# An antibody Fv against a PepSY domain-containing protein

The most distinctive residue of the site was a tryptophan, set in a strand just after a glycine and an isoleucine, with a helix and two acid-bearing loops nearby. The target was a PepSY domain-containing protein from Alphaproteobacteria, and the binder an antibody Fv. All structures and outcomes here were computed, so statements about binding reflect predicted interface quality, untested by experiment.

Target sequence: MKRNSRLSILVLSLLFSPSAVAPAQAETCSRRMGPYLTNDAAAAAAQEIQGAGYETSGIWGEGGIVSDWSNRRYFFNIFFDC

Starting Fv: VH: EVQLEQSGAELMKPGASVKISCKATGYRARGYNTEWIKQRPGHSLEWIGEINPQNGEAYYNEKVKGKVTFTADASSNTAYMQLSSLTSEDSAVYYCARYFNTHHYWGQGTTLTVSS VL: DIELTQSPATLSVTPGDSVSLSCRASQSVYSNLHWYQQKSHESPRLLIKYAKTLQSGIPSRFSGSGSGTDFTLSINSVETEDFGVYFCQQRSLFPYTFGGGTKLDIK

A model of the two together, with the target as the first chain:
């Protein structure tokens, strides 16, 4: 059961934004979220989406180096029926 | 009902390559990513990574960099994991798994034995 | 990588006992902590997702609690079918990681 009509509208709007790379015809669709400046920021966003009943991937980082992670950015995917 | 069927056991020599398959069946099987998990005897479970079967986007545990390659065939709903340059450390049971409609389905496992 | 430490490694009990299994994470995984049961020669089975959500078909004697770094799986009145190994898994940050497991044995 989908219990998130308002969030569904918000999620749908995000998925149709010019910055989204969503498959046009997949039965399972995904949308990449990010960049986030910190793991905590990505996690908070993922938790909100999970609370609305959607599945998300784990968080991964891109950029930065072992001696200085300040330029690292964090991402996750949202999965949904389309 | 979703079922994940893996290819059969493999007996391989060091240095070889092997490809393990995971076919999802079930009329309503629309899974998310296919995950791969390794379990050596006496060890815990180790997540190897996952692949989106629709677009081929893959995420790997850094510990398997250069060892593992994921592919998928969306038309047959089958995911593949190739292991290269096999060593005895690769001897394990390998599982595929998919998270679908609040369920986490697991294949039956594929036993890989690498021995000289 | 996020390390998960499970304790105890082995727990020997008599059917009817109530038990608690611990899983501690090296950093916060928020509520992205999941519990699995693996019986001998079987694939793991998901018991609890998101720290405390009981999966369909799992007996109500199982429950989960915790958030952040400190999590507990509880079994009220253990039955003979519950013996096996229990793993926790975090799904907050790639790579996903598992704990070392707690073996639940008959006393």
């Amino acid at each position: 059961m989908k219990r998130n009509s308002r969030l569904s509208i918000l999620v749908l709007s995000l998925l149709f934004s010019p910055s989204a790379v969503a498959p046009a015809q997949a039965e399972t669709c995904s949308r990449r979220m990010g960049p986030y400046l910190t793991n905590d920021a990505a996690a908070a966003a993922a938790q909100e989406i999970q609370g609305a009943g959607y599945e998300t991937s784990g968080i991964w980082g891109e950029g930065g180096i072992v001696s200085d992670w300040s330029n690292r950015r964090y991402f996750f995917n949202i999965f949904f029926d389309c | 009902e979703v079922q994940l069927e893996q290819s059969g056991a493999e007996l391989m020599k060091p240095g070889a390559s092997v490809k393990i398959s995971c076919k999802a069946t079930g009329y309503r099987a629309r899974g998310y990513n296919t995950e791969w998990i390794k379990q050596r005897p006496g060890h815990s479970l180790e997540w190897i990574g996952e692949i989106n079967p629709q677009n081929g986007e893959a995420y790997y545990n850094e510990k398997v960099k250069g060892k593992v390659t994921f592919t998928a065939d969306a038309s047959s709903n089958t995911a593949y994991m190739q292991l290269s340059s096999l060593t005895s450390e690769d001897s394990a049971v390998y599982y595929c798994a998919r998270y679908f409609n609040t369920h986490h389905y697991w294949g039956q496992g594929t036993t890989l034995t690498v021995s000289s | 990588d996020i390390e998960l430490t499970q304790s105890p490694a082995t727990l020997s009990v008599t059917p009817g006992d109530s038990v608690s299994l611990s899983c501690r994470a090296s950093q916060s995984v928020y509520s992205n902590l999941h519990w699995y049961q693996q019986k001998s020669h079987e694939s793991p089975r998901l018991l609890i997702k998101y720290a405390k959500t009981l999966q369909s078909g799992i007996p109500s004697r199982f429950s989960g609690s915790g958030s952040g770094t400190d999590f507990t799986l509880s079994i009220n009145s253990v039955e003979t079918e519950d013996f096996g190994v229990y793993f926790c898994q975090q799904r907050s940050l790639f790579p996903y990681t598992f704990g070392g497991g707690t073996k639940l044995d008959i006393k």

Numbering is sequential along each chain, and residues without a heavy-chain or light-chain label are the target's. At the start, light-chain CDR3 lay against Gly58, Ile59 and Trp60, light-chain CDR1 met the helix, and the heavy chain covered Glu55 and Phe79. Each trial was made on the template, the best design up to that point.

## Aromatic contacts around Phe79 and Trp60

Trial 1 combined heavy-chain Y32E with light-chain Y30F and L93I, and binding was expected to be far weaker than the template's. No reliable pose emerged. Heavy-chain Tyr32 had rested against Thr28, Glu55 and Phe79, so a glutamate there probably set acid beside acid. Light-chain Phe30 also lacked the hydroxyl for a hydrogen bond to Asp40, and the blame could not be apportioned.

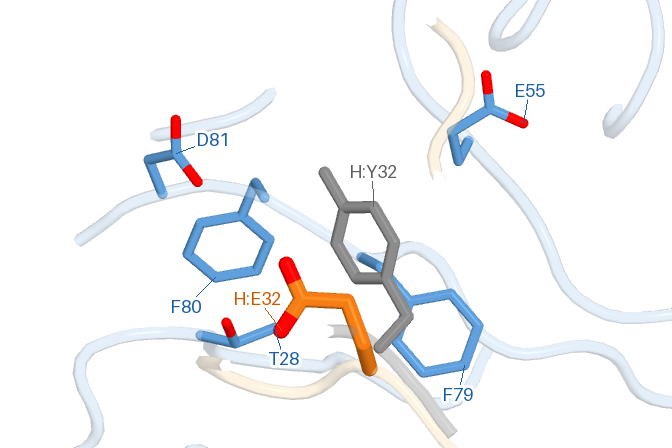
Heavy-chain Y32E laid onto the template's pose, with the old side chain gray, the new one orange, and target residues including Thr28, Glu55 and Phe79 blue. Each close-up shows one of several predicted models, with close polar atoms joined by dashes; the text goes by what most predictions agree on, which may be fewer bonds.

With light-chain F94Y, in trial 2, recognition of the target was predicted to continue essentially unaltered. The tyrosine kept the packing on Gly58 and Trp60 and the main-chain hydrogen bond to Ile59. It also reached Ser57, while heavy-chain Tyr59 let go of Trp60 and Asn77. Gain and loss may have cancelled, and the phenylalanine stayed.

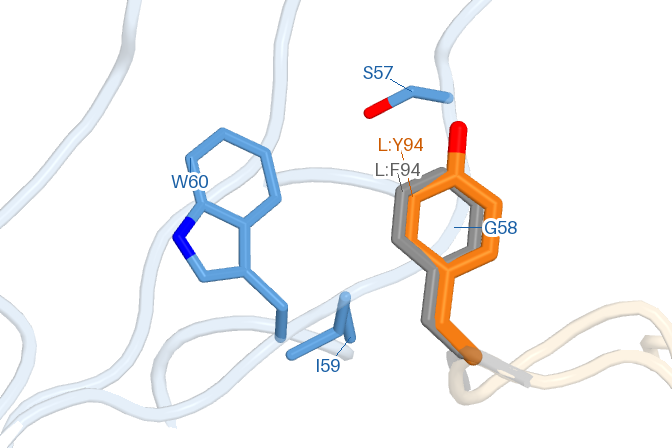
Light-chain F94Y beside target Ser57, Gly58, Ile59 and Trp60.

Trial 3, heavy-chain Y59L with light-chain L93I, appeared to impair modelled binding severely. The Fv could not be placed with confidence. Heavy-chain Tyr59 had leaned on Trp60 and hydrogen-bonded to Asn77, a bond no leucine side chain can make. The light-chain isoleucine moved a branch closer to the backbone next to Ile59, so either replacement could have been responsible.

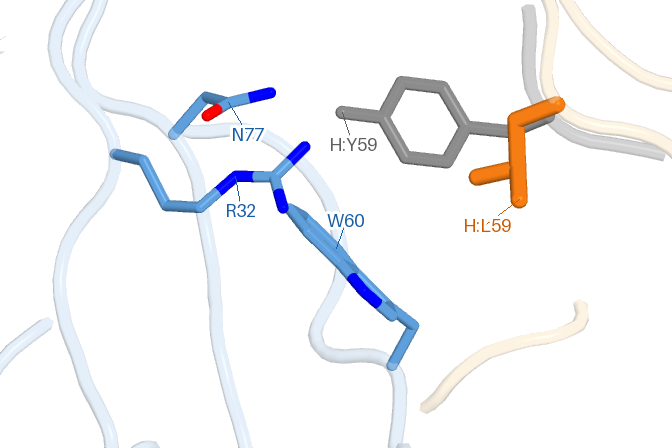
Heavy-chain Y59L laid onto the template's pose, near target Arg32, Trp60 and Asn77.

For the heavy-chain N33P variant of trial 4, binding was expected to be stronger than the template's. Both residues packed against Phe79, and the only other change was a lost hydrogen bond from heavy-chain Tyr59 to Asn77, so the contacts did not explain the gain. Proline may have offered the phenyl ring a less polar partner, or stiffened the loop. This became the template.

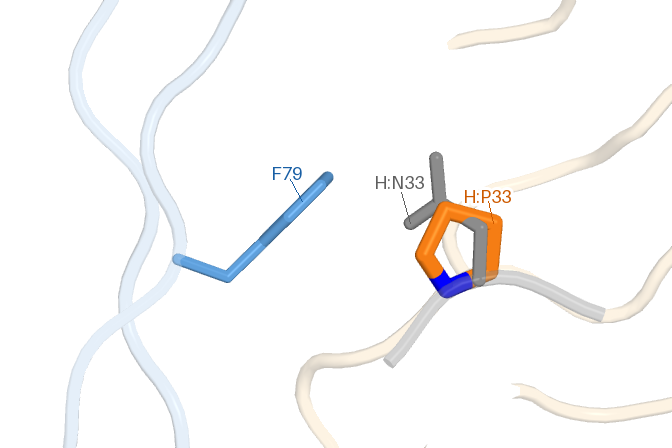
Heavy-chain N33P beside target Phe79.

## The helix face and the rim at Cys29

When trial 5 made heavy-chain N55S with light-chain Y30E and L93P, recognition was predicted to deteriorate sharply. There was no trustworthy pose to inspect. Light-chain Tyr30 had bonded to Asp40 and covered Ala43, where a glutamate risked repulsion, and proline could have distorted the backbone that paired with Ile59. Heavy-chain Asn55 had only grazed Ser30.

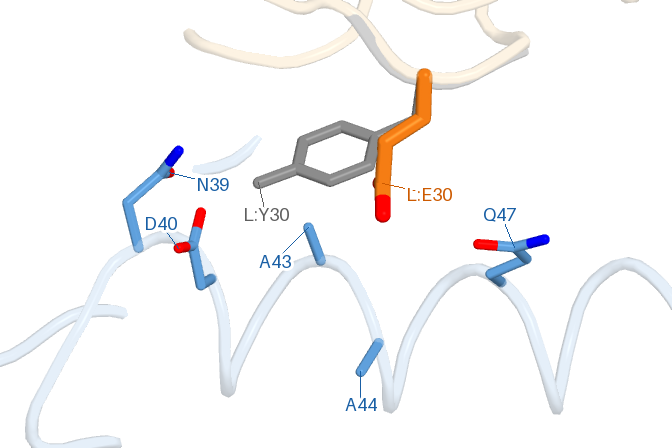
Light-chain Y30E superposed on the template's pose, near target Asp40, Ala43 and Gln47.

Heavy-chain N55H with light-chain Y30K, trial 6, appeared to impair predicted binding greatly. Again the complex was poorly defined. Lysine might have seemed a natural partner for Asp40, but its charge perhaps could not make up for a ring lying over Ala43. The histidine's share was unknown.

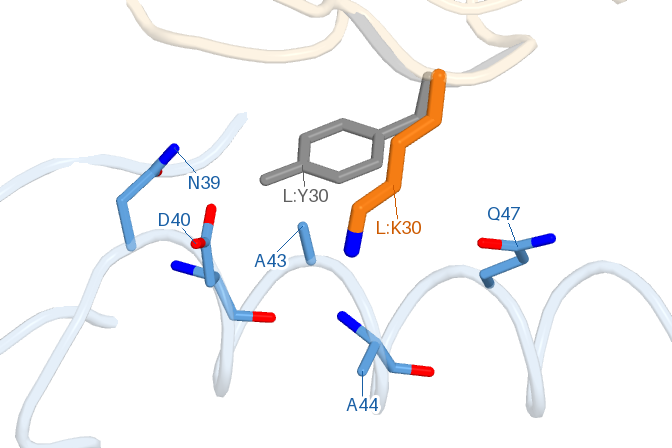
Light-chain Y30K superposed on the template's pose, near target Asp40, Ala43 and Gln47.

For trial 7, heavy-chain Y27W and G31L, binding was expected to be weaker than the template's. Neither aromatic at heavy-chain position 27 held a steady contact. The glycine had skimmed Thr28 and Phe79, whereas the leucine reached Cys29. The light chain gained some packing, but the hydrogen bonds from light-chain Asn32 to Gln50 and light-chain Tyr50 to Glu55 disappeared, which may have outweighed it.

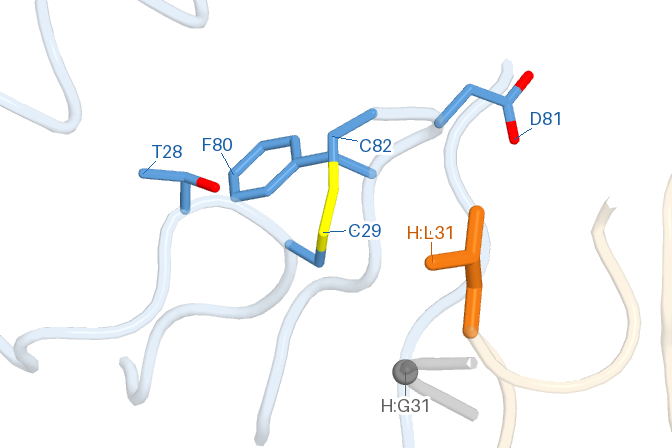
Heavy-chain G31L with target Thr28, Cys29 and Phe80 through Cys82.

## The stretch from Glu55 to Trp60, and the Asp81 loop

With light-chain Y30G, L93K and F94T, in trial 8, recognition was predicted to deteriorate badly. No convincing pose was found. The original side chains had covered Ala43, Ile59, Gly58 and Trp60, and the three replacements together probably removed too much nonpolar surface.

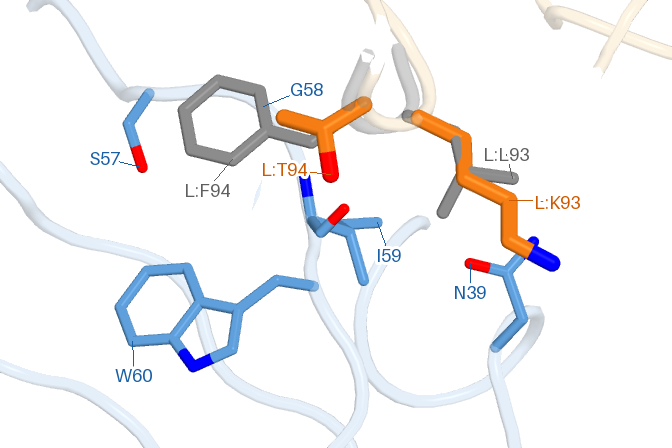
Light-chain F94T and L93K laid onto the template's pose, near target Asn39 and Ser57 through Trp60.

Trial 9, heavy-chain Y99R with light-chain Y96T, appeared to improve modelled binding. Heavy-chain Tyr99 had packed against Glu55 and hydrogen-bonded to it; the arginine formed a salt bridge there and bonded to the Thr56 backbone. The light-chain threonine gave up the old contacts with Gly58, and light-chain hydrogen bonds to Gln50 and Glu55 were lost. Meanwhile, heavy-chain Tyr32 left Thr28 for Phe80 and hydrogen bonds with Asp81. The heavy-chain gains plausibly prevailed, though neither replacement was tested alone. Both were carried forward.

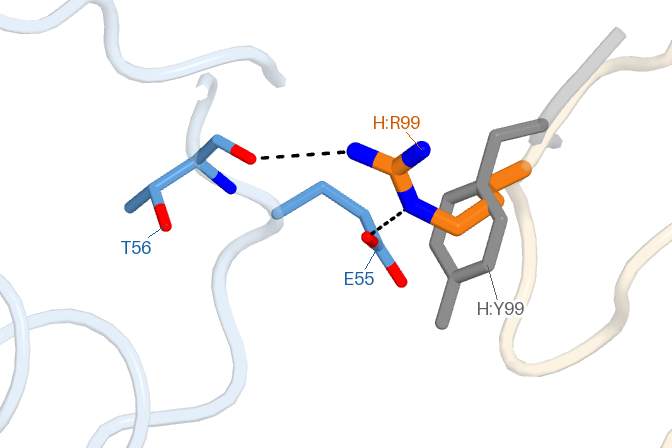
Heavy-chain Y99R beside target Glu55 and Thr56.

For heavy-chain Y32E alone, trial 10, binding was expected to be far weaker than the template's. This single replacement left the Fv without a dependable pose. The tyrosine had nestled among Glu55, Phe79, Phe80 and Asp81, bonding to both the side chain and backbone of the aspartate. Glutamate presumably forfeited that packing and put a negative charge between two others, which could also have accounted for trial 1.

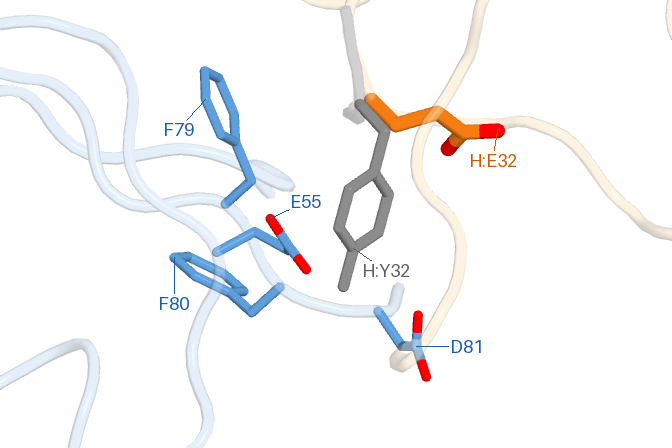
Heavy-chain Y32E laid onto the template's pose, among target Glu55, Phe79, Phe80 and Asp81.

When trial 11 made heavy-chain T102F with light-chain L93Y and F94Y, recognition was predicted to deteriorate. Heavy-chain Phe102 found a new contact at Gly53, light-chain Tyr93 added Asn39 to the existing Ile59 contact, and light-chain Tyr94 behaved as the phenylalanine had. Heavy-chain Tyr32 lost its bond to the Asp81 backbone, but with contacts mostly gained, the structure offered little explanation.

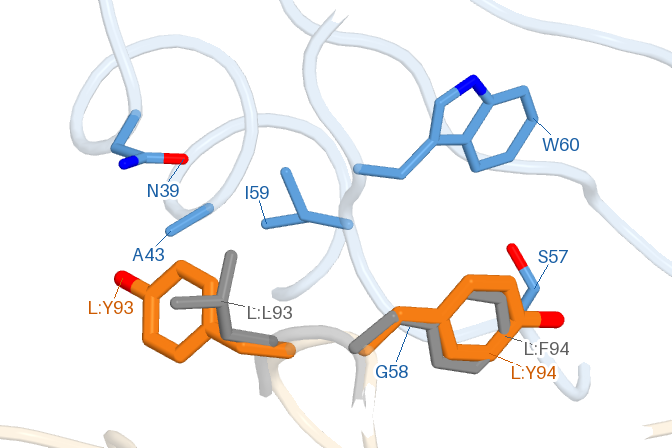
Light-chain F94Y and L93Y with target Asn39, Ala43 and Ser57 through Trp60.

Light-chain S92G and L93T, trial 12, appeared to impair computed binding severely. The glycine kept the main-chain hydrogen bond to Ile59, but the threonine merely brushed the isoleucine against which leucine had packed. Heavy-chain Tyr32 again lost the Asp81 backbone. A looser loop with less hydrophobic cover was a likely cause, suggesting that backbone pairing alone was not enough.

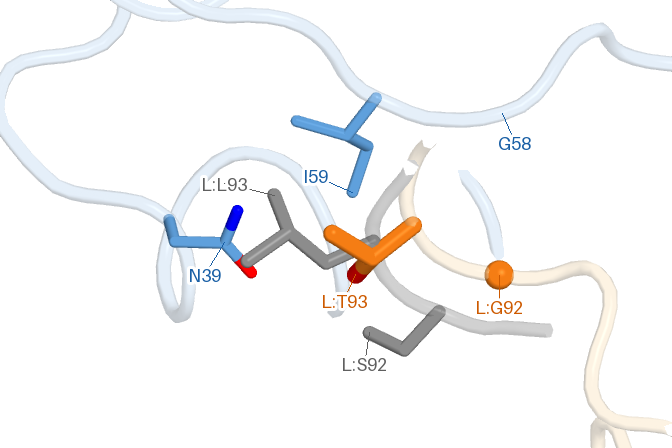
Light-chain S92G and L93T beside target Asn39, Gly58 and Ile59.

## The strands at Arg32 and Ile59

For trial 13, heavy-chain Q54Y and E57Y, binding was expected to be weaker than the template's. Heavy-chain Tyr54 found no lasting partner, and heavy-chain Tyr57 traded the glutamate's salt bridge with Arg32 for packing on Phe79. Heavy-chain Tyr59, which in this template bonded to Arg32 and Asn77, lost both, and heavy-chain Tyr32 lost a bond to Asp81. New contacts from heavy-chain Asn55 to Thr28 and Ser30 apparently did not repay those polar losses.

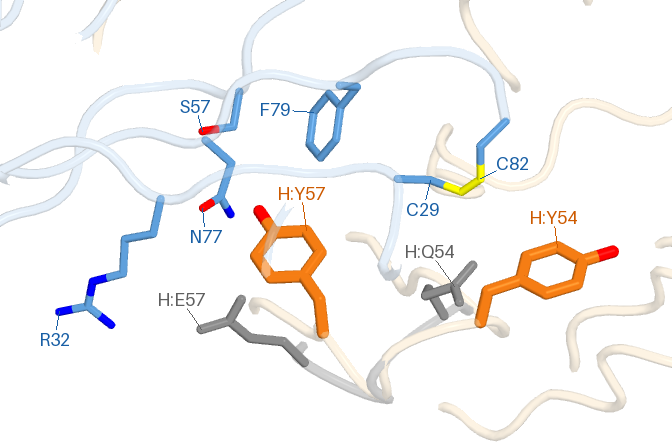
Heavy-chain Q54Y and E57Y with target Cys29, Arg32, Asn77 and Phe79.

With light-chain Y30R, L93W and F94L, in trial 14, recognition was predicted to deteriorate steeply. The arginine looked well placed, forming a salt bridge with Asp40 and a hydrogen bond to Gln47, and the leucine still met Trp60. However, the tryptophan lay on Asn39 instead of Ile59, and heavy-chain hydrogen bonds to Arg32, Asn77 and the Asp81 backbone vanished. An attractive local charge pair seemingly could not offset a poorer overall fit.

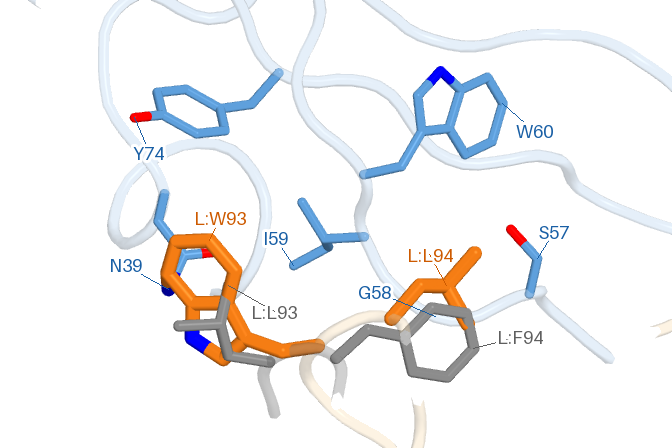
Light-chain F94L and L93W with target Asn39, Ile59, Trp60 and Tyr74.

Trial 15 joined heavy-chain Y32P and Q54I to light-chain N32R and L93V, and appeared to impair modelled binding greatly. The Fv shifted on the target. Heavy-chain Pro32 met only Thr28, abandoning the tyrosine's whole network, and light-chain Val93 scarcely reached Ile59. These losses probably outweighed the new contacts of heavy-chain Ile54 around Cys29 and light-chain Arg32 with Thr56 and Ser57.

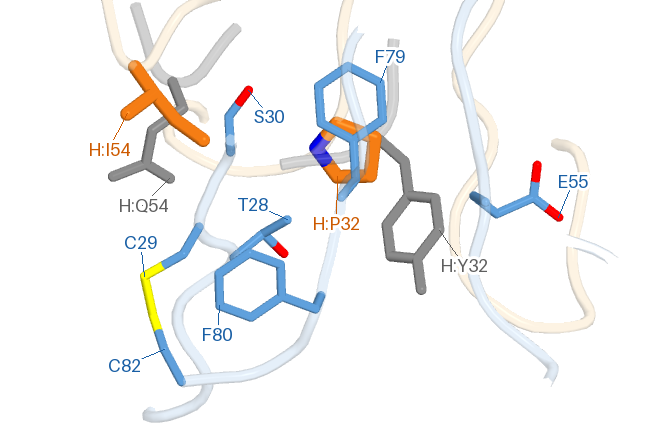
Heavy-chain Y32P and Q54I with target Thr28, Cys29, Ser30, Glu55 and Phe79.

## The Ala43 surface and the acidic loops

For trial 16, heavy-chain R99M with light-chain S92L and L93Y, binding was expected to be stronger than the template's. Methionine gave up the arginine's polar bonds and simply packed on Glu55, so that salt bridge was dispensable here. Light-chain Leu92 kept the main-chain bond to Ile59 while spanning Ala43 and Ile59, and light-chain Tyr93 covered Asn39 as well as Ile59. Light-chain Asn32 also regained Gln50. Better filling between helix and strand was a plausible cause, although L93Y had also featured in the weaker trial 11. All three entered the template.

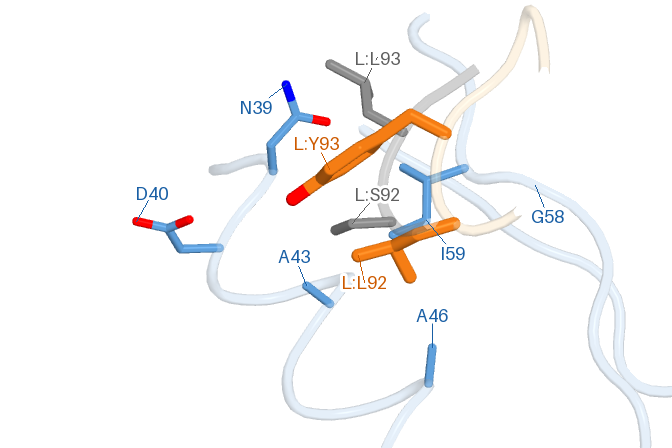
Light-chain S92L and L93Y with target Asn39, Ala43, Ala46 and Ile59.

When trial 17 made heavy-chain F100I and N101K with light-chain Y30L and T96F, recognition was predicted to improve. Where asparagine had hardly reached the target, heavy-chain Lys101 formed a salt bridge with Asp81 and bonded through its backbone to Glu55. Heavy-chain Ile100 remained peripheral. Light-chain Leu30 preserved the packing on Ala43 and Gln47, and light-chain Phe96 laid a ring on Ser57 and Gly58, where threonine had made no steady contact. Heavy-chain Arg30 picked up Cys82, while heavy-chain Tyr59 released Arg32 and Asn77. The new charge pair and ring were likely contributors, though neither was isolated, and all four replacements were kept.

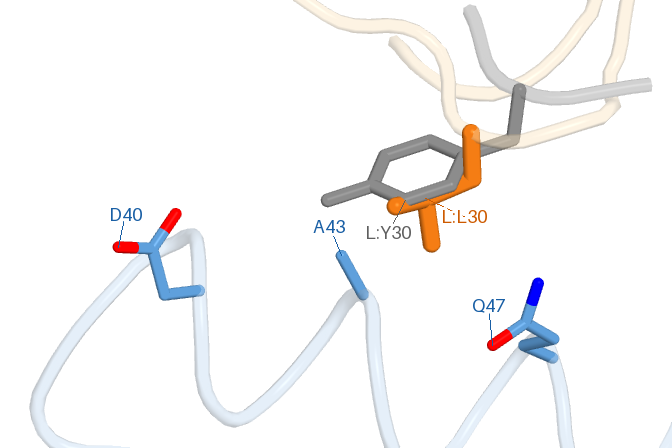
Light-chain Y30L beside target Asp40, Ala43 and Gln47.

Heavy-chain P33I with light-chain L30Y, trial 18, appeared to impair predicted binding. The restored tyrosine hydrogen-bonded to Asp40, and the isoleucine still met Phe79. Yet heavy-chain Arg30 lost Cys82 and heavy-chain Tyr32 came off Glu55. Those losses within CDR1 fitted the idea that proline had been shaping the loop, although a cost from the tyrosine could not be excluded.

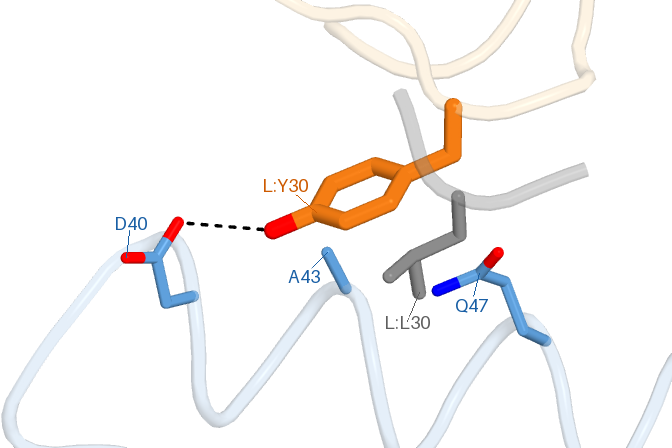
Light-chain L30Y beside target Asp40, Ala43 and Gln47.

## The whole interface

The best design came from trial 17 and was predicted to bind far better than the starting Fv. Relative to the start, it carried heavy-chain N33P, Y99M, F100I and N101K, and light-chain Y30L, S92L, L93Y and Y96F.

Final Fv: VH: EVQLEQSGAELMKPGASVKISCKATGYRARGYPTEWIKQRPGHSLEWIGEINPQNGEAYYNEKVKGKVTFTADASSNTAYMQLSSLTSEDSAVYYCARMIKTHHYWGQGTTLTVSS VL: DIELTQSPATLSVTPGDSVSLSCRASQSVLSNLHWYQQKSHESPRLLIKYAKTLQSGIPSRFSGSGSGTDFTLSINSVETEDFGVYFCQQRLYFPFTFGGGTKLDIK

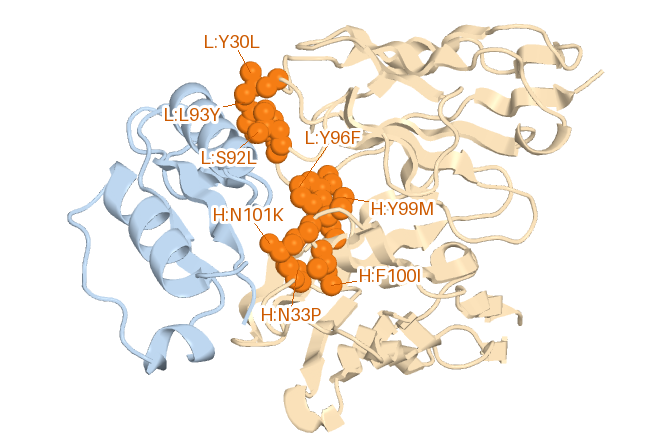
The final complex, with the target pale blue, the binder pale orange, and side chains that differ from the start as orange spheres.

On the heavy chain, the predictions favored tyrosine at position 32, packed among the target's Glu55, Phe79 and Phe80 and bonded to Asp81, followed by proline. Single replacements supported both choices. Evidence from combined replacements pointed to complementary charges, with heavy-chain Lys101 facing Asp81 and heavy-chain Glu57 facing Arg32. Heavy-chain position 99 did not need a charge, and in the final model Glu55 paired with light-chain Lys49 from the framework.

On the light chain, the predictions favored main-chain hydrogen bonds from positions 92 and 94 to the target's Ile59, surrounded by substantial nonpolar or aromatic side chains. Light-chain Leu92 and Tyr93 lay between helix and strand, while light-chain Phe94 and Phe96 covered Ser57 and Gly58, the former also reaching Trp60. Tyrosine did about as well at light-chain position 94, and leucine sufficed at light-chain position 30 without any bond to Asp40.

The clearest thing to avoid was an acid at heavy-chain position 32. Variants with a charge or glycine at light-chain position 30, a beta-branched residue at light-chain 93, or no ring at light-chain 94 also fared far worse, though always alongside other replacements. Overall, the predictions favored close hydrophobic cover of Ala43 and Ile59 that left heavy-chain Tyr32 fully engaged with Asp81.